The target is the damage-inducible protein YebG from Gammaproteobacteria: MAVTALYFSDRDGQDMALKNPDKMLFTTKAEADARDKMLELSEEIMVFLQRRVDNLPDELAEQCALAIAEERDLFQKALKKPELLNEDAE

The starting binder is a nanobody, numbered sequentially along its chain: QVQLVESGGGLVQAGGSLRLSCAASGSRFSFTTLGWYRQAPGKQRELVAAIDFFRTTAYADSVKGRFTISRDNAKNTVYLQMNSLKPGDTAVYYCNLYESRRGNAQNYWGQGTQVTVSS

Predicted starting complex, target first:
Amino acid sequence: MAVTALYFSDRDGQDMALKNPDKMLFTTKAEADARDKMLELSEEIMVFLQRRVDNLPDELAEQCALAIAEERDLFQKALKKPELLNEDAE
Amino acid sequence: QVQLVESGGGLVQAGGSLRLSCAASGSRFSFTTLGWYRQAPGKQRELVAAIDFFRTTAYADSVKGRFTISRDNAKNTVYLQMNSLKPGDTAVYYCNLYESRRGNAQNYWGQGTQVTVSS
């Protein structure tokens, strides 16, 4: 008998993950953990932005937070070399 | 704490439409998944539709193309537009708020609103 495990982030939740398998269901724990960490970072960035920017609407804050969190490694490198954030734009 | 109040249920003829609303109150609503579940007599509660913070949606196969979930974060409200209703859609519909921080998943439920679809 063979057993297959599938993994998802608790931040998505099981019901959402089962209905969105391409985006939220993974064959490795490492992939699911990476998504979980990205979602956690998105939440913290949104809270930070709304604390520091007066009257920032929820929708804009969430778009910004997601864009930054999805590029975590790029932003980490850019702390020492800021031009990296826009190098590939042209 | 978190409170969920559903409205919009009722009696409708097959082929008709209803719009359910659920007003959420409490502290933080960011990074929550809002959803609608339903339970018919003698059946288990089942997912109807869910929408996460980033607006990714999930639908039960039986309602795809007929139902649309949406959220209005400014009003802390989730909606379920139900079109082309069938008698098999008859159930109590419950609003759900799901949130998870590492190790601490929480579900909150409304009181339920009856939807009855007559043939």

The site on YebG is mostly helical. It includes a loop from D10 to G13, a stretch from D15 to M24, and a region from L39 to L66 that mixes hydrophobic and acidic side chains. All structures and binding outcomes here are computed, not measured. Each variant mutates the best binder so far, called the reference, and is compared with it.

What does T56->R do? In the binder's CDR2, T56 hydrogen bonds to target K23 and rests against M24.

Result: Predicted binding is greatly reduced, and no reliable pose emerges. Repulsion between the arginine and target K23 is one possible cause.

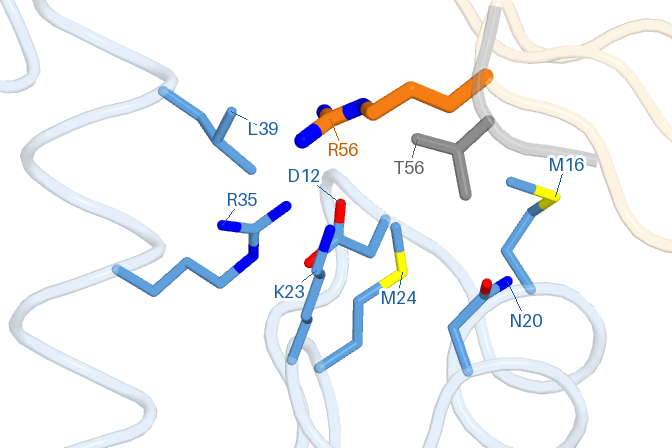
T56->R near target K23 and M24, with the old side chain gray, the new one orange and target residues blue. Throughout, dashed lines are the polar contacts of just the one model drawn; the text counts only contacts that most of the models share.

How do F53->R and F54->L fare together? In CDR2, F53 contacts target E62, while F54 lies against target L39 and L66.

Result: Predicted binding is essentially unchanged, so the reference stays. R53 forms a salt bridge with target E43 but sits near the positive R11, and L54 keeps only target L66. Binder Y37 and S100 each lose an interaction, so gains and losses may cancel.

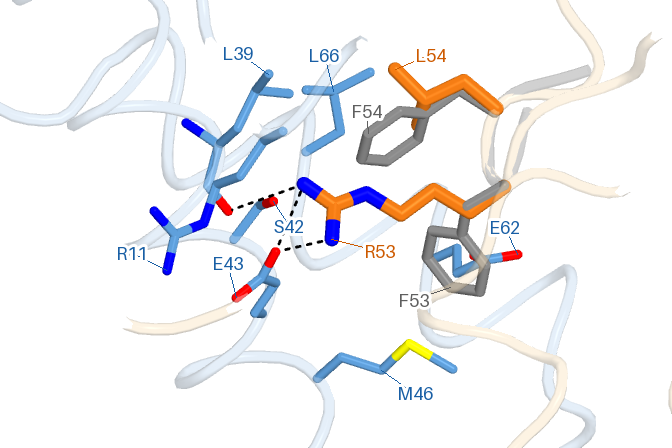
F53->R and F54->L, with target R11, L39, E43, E62 and L66.

What happens with F54->P, which replaces the ring lying against target L39 and L66?

Result: Predicted binding is reduced. Proline only grazes those residues, and despite new contacts elsewhere, binder T57 loses its backbone hydrogen bond to target N20. Proline's restricted backbone may reshape CDR2.

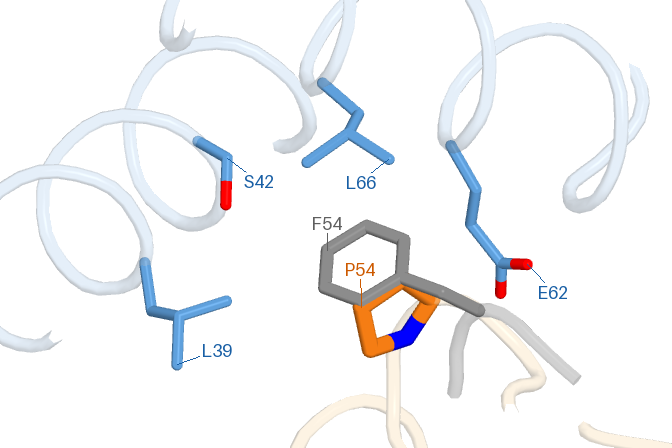
F54->P, with target L39, S42, E62 and L66.

What is the effect of R102->W? This CDR3 arginine only brushes target R11.

Result: The mutation leaves predicted binding about the same. The tryptophan finds no lasting partner, which suggests that a large hydrophobic ring has little to offer here.

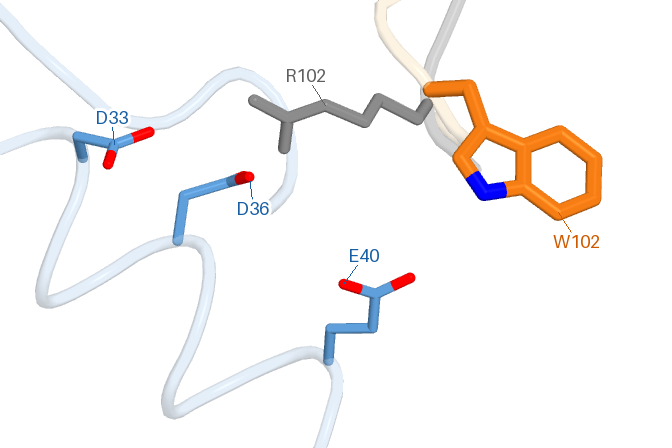
R102->W, with target D33, D36 and E40.

What follows from pairing D52->W with T56->Y in CDR2? Binder D52 lies near the like-charged target D12, and T56 contacts target K23 and M24.

Result: The pair reduces predicted binding. W52 meets target D12 and L39, and Y56 lies against target K23 and M24 without the hydrogen bond. Further contacts appear elsewhere, so the interface does not readily explain the decline, and neither mutation can be blamed alone.

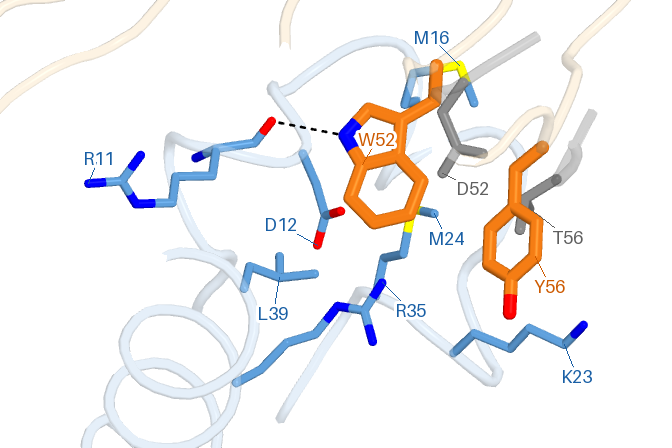
D52->W and T56->Y, with target D12, K23, M24 and L39.

How does the binder respond to A58->Q? The small CDR2 alanine sits against target K19.

Result: Predicted binding is sharply reduced. The complex cannot be modelled with confidence, so a poor fit of the flexible, polar glutamine is only a guess.

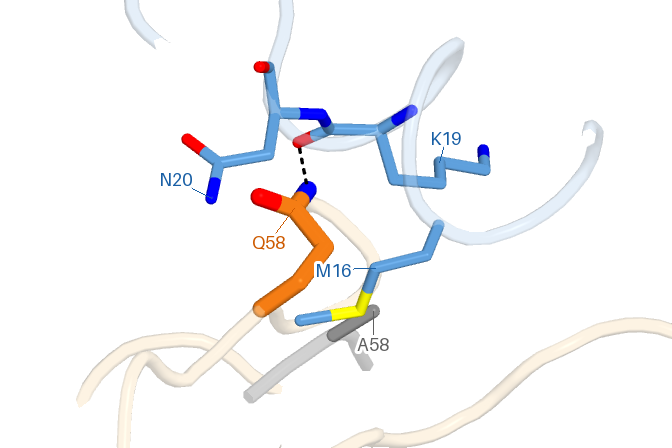
A58->Q, with target M16, K19 and N20.

Where does Y98->N lead? This CDR3 tyrosine hydrogen bonds to the backbone of target D10 and rests on G13.

Result: The variant shows reduced predicted binding. N98 makes only faint contact with target D10, and is probably too short to engage the loop as tyrosine does.

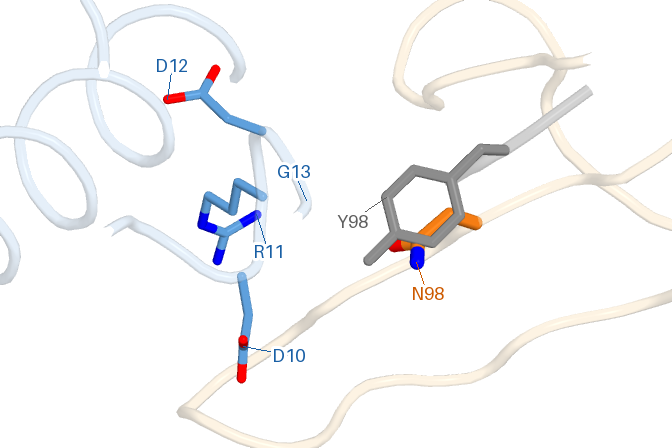
Y98->N, with target D10, R11, D12 and G13.

What about A50->Y, at a CDR2 position that scarcely reaches target M16?

Result: Predicted binding is greatly reduced, with no dependable pose. The alanine may occupy a space too tight for a tyrosine ring.

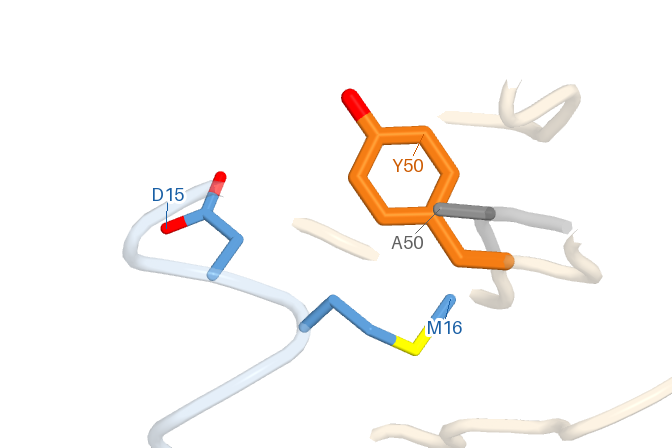
A50->Y, with target D15 and M16.

What does T56->V change? Valine resembles threonine in shape but lacks its hydroxyl, and T56 hydrogen bonds to target K23 while touching M24.

Result: Predicted binding is about unchanged, and the starting design remains the reference. V56 contacts target M16 and M24, and binder T33, A50 and D52 also settle against that M16. The hydrogen bond appears dispensable, perhaps because hydrophobic contact replaces it.

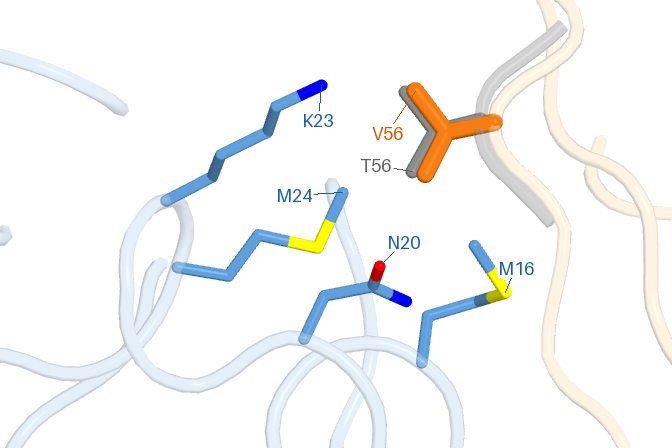
T56->V, with target M16, N20, K23 and M24.

What comes of E99->Y? This CDR3 glutamate has no lasting contact with the target.

Result: Predicted binding is improved, and this variant becomes the reference. Y99 lies against target E43 and hydrogen bonds to it, although binder Y37 loses its packing against target D15. The gain may come from the new contact, from removing a negative charge near an acidic surface, or from both.

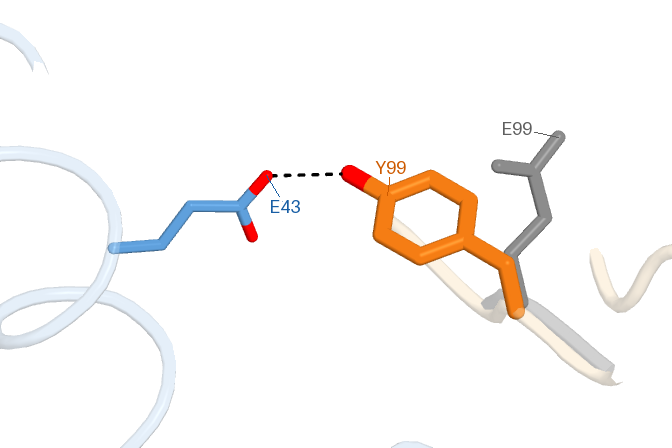
E99->Y, with target E43.

How does Y98->R compare with this reference? Binder Y98 still hydrogen bonds to the backbone of target D10 and covers G13.

Result: The mutation reduces predicted binding. R98 keeps the backbone hydrogen bond and adds a salt bridge with target D10, but the contact with G13 is gone. Glycine leaves the backbone exposed, and a flat ring against it may be worth more than a charge pair.

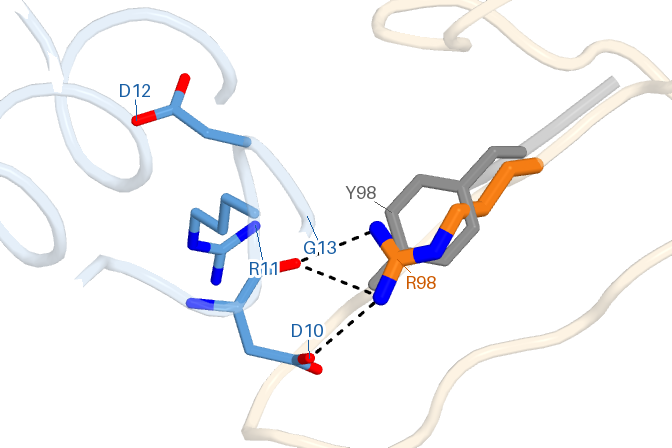
Y98->R, with target D10, R11, D12 and G13.

What does S30->R do in CDR1, where the serine touches target M46?

Result: Predicted binding is effectively unchanged, and the reference stays. R30 keeps the contact with target M46, hydrogen bonds to Q50 and forms a salt bridge with D58. Meanwhile binder R55 loses a salt bridge with target E59, which may offset those additions.

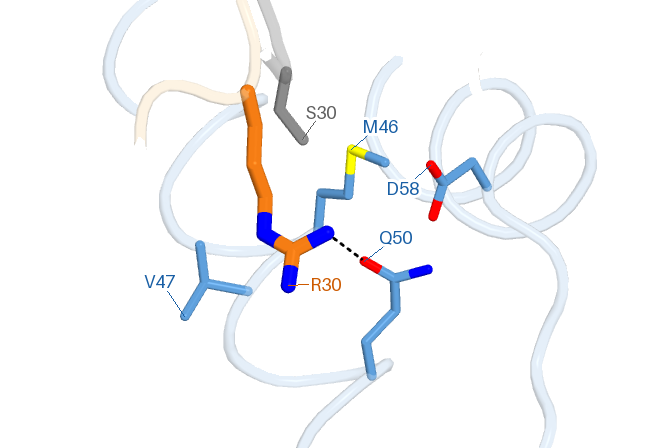
S30->R, with target M46, V47, Q50 and D58.

What happens when R55->Y accompanies A58->Y? In CDR2, R55 forms salt bridges with target E59 and E62, and A58 sits against target K19.

Result: Together they leave predicted binding about unchanged, and neither is kept. Y55 trades the salt bridges for a hydrogen bond to target E59, while Y58 still meets target K19. Binder F31 gains contacts with target E62 and L66, binder F53 moves from target E62 to L39, and binder T57 loses its bond to target N20. Since tyrosine is accommodated at position 58 here, size alone is unlikely to explain the glutamine result.

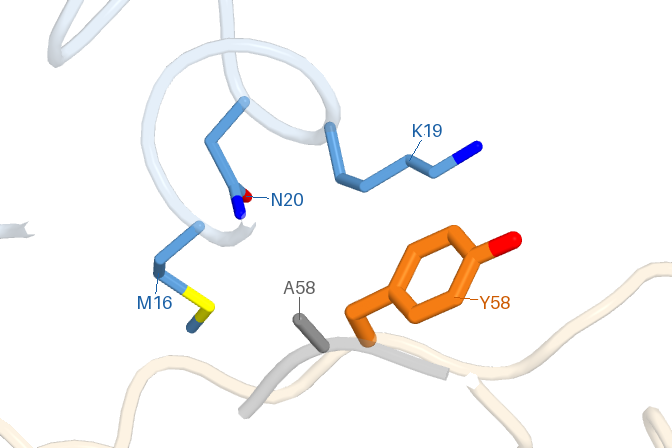
A58->Y, with target M16, K19 and N20.

How do S30->R and F54->L behave as a pair? In the reference, binder S30 touches target M46, and binder F54 lies against target E62 and L66.

Result: The pair improves predicted binding, and both mutations join Y99 in the new reference. R30 hydrogen bonds to target Q50, while L54 only skims target L39, E62 and L66. Binder F31 exchanges target S42 for V47, binder F53 exchanges target E62 for L39, and binder R101 meets target E40. S30->R alone makes little difference, so the leucine matters in this combination, though it is not tested by itself. Its smaller side chain may let the neighboring rings settle differently without constraining the backbone as proline would.

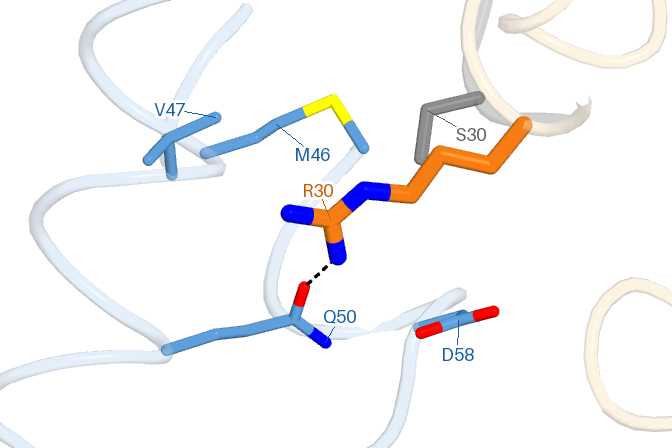
S30->R, with target M46, V47, Q50 and D58.

What is the effect of Y98->T? The tyrosine now hydrogen bonds to both the backbone and the side chain of target D10, and still rests on G13.

Result: Predicted binding is greatly reduced, and no trustworthy pose is found. As with asparagine and arginine, the likely problem is the loss of a side chain that can both reach target D10 and lie against G13.

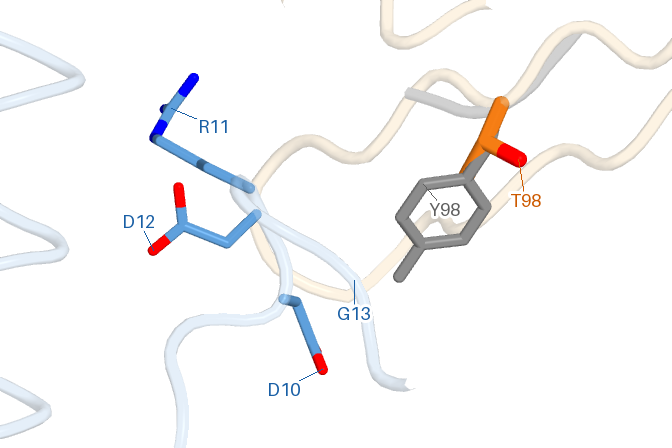
Y98->T, with target D10, R11, D12 and G13.

What comes of combining R30->V with F53->Y? Binder R30 hydrogen bonds to target Q50, and binder F53 sits among target L39, S42 and M46.

Result: This variant has reduced predicted binding. V30 contacts target M46 and D58, and Y53 lies against target E62 instead of the phenylalanine's partners. Binder R28 takes over the bond to target Q50, but binder F31, R55 and Y99 lose interactions with target V47, E62 and E43, respectively. The added hydroxyl may suit the largely hydrophobic patch poorly, although the effects of the two mutations cannot be separated.

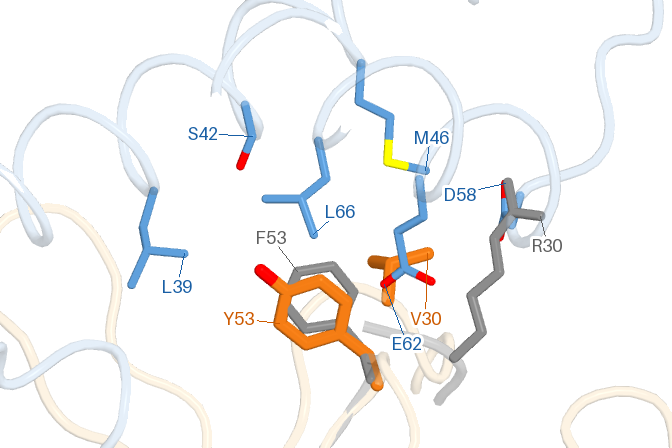
R30->V and F53->Y, with the old binder laid onto the new pose, beside target L39, S42, M46, D58 and E62.

The best design overall carries S30->R, F54->L and E99->Y: QVQLVESGGGLVQAGGSLRLSCAASGSRFRFTTLGWYRQAPGKQRELVAAIDFLRTTAYADSVKGRFTISRDNAKNTVYLQMNSLKPGDTAVYYCNLYYSRRGNAQNYWGQGTQVTVSS

Its predicted binding is greatly improved over the start, and its interface is modelled with moderate confidence.

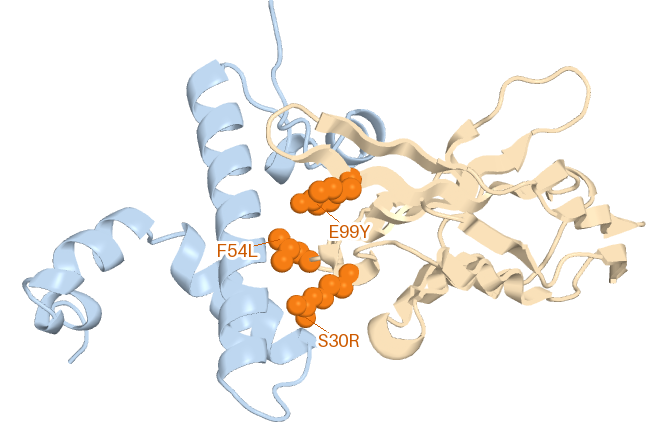
The whole final complex, with the target pale blue, the binder pale orange and the side chains that differ from the start as orange spheres.

Against YebG, the predictions favor tyrosines at binder positions 98 and 99, the first against the target's D10 to G13 loop and the second beside target E43. Phenylalanines at 31 and 53 cover the hydrophobic patch around target L39, M46 and V47. Positive side chains meet the acidic surface nearby, with binder R55 at target E62, binder R101 at target E40, E43 and E44, and binder R102 at target E40, although earlier variants tolerate replacements at 55 and 102. Arginine at 30, reaching target Q50, is favored together with leucine at 54.

The predictions also favor keeping alanine at 50 and a compact threonine or valine at 56, against target M24. They argue against replacing Y98, and against tyrosine at 50, proline at 54, arginine at 56 and glutamine at 58. Even on this acidic target, a new salt bridge does not by itself ensure improved predicted binding.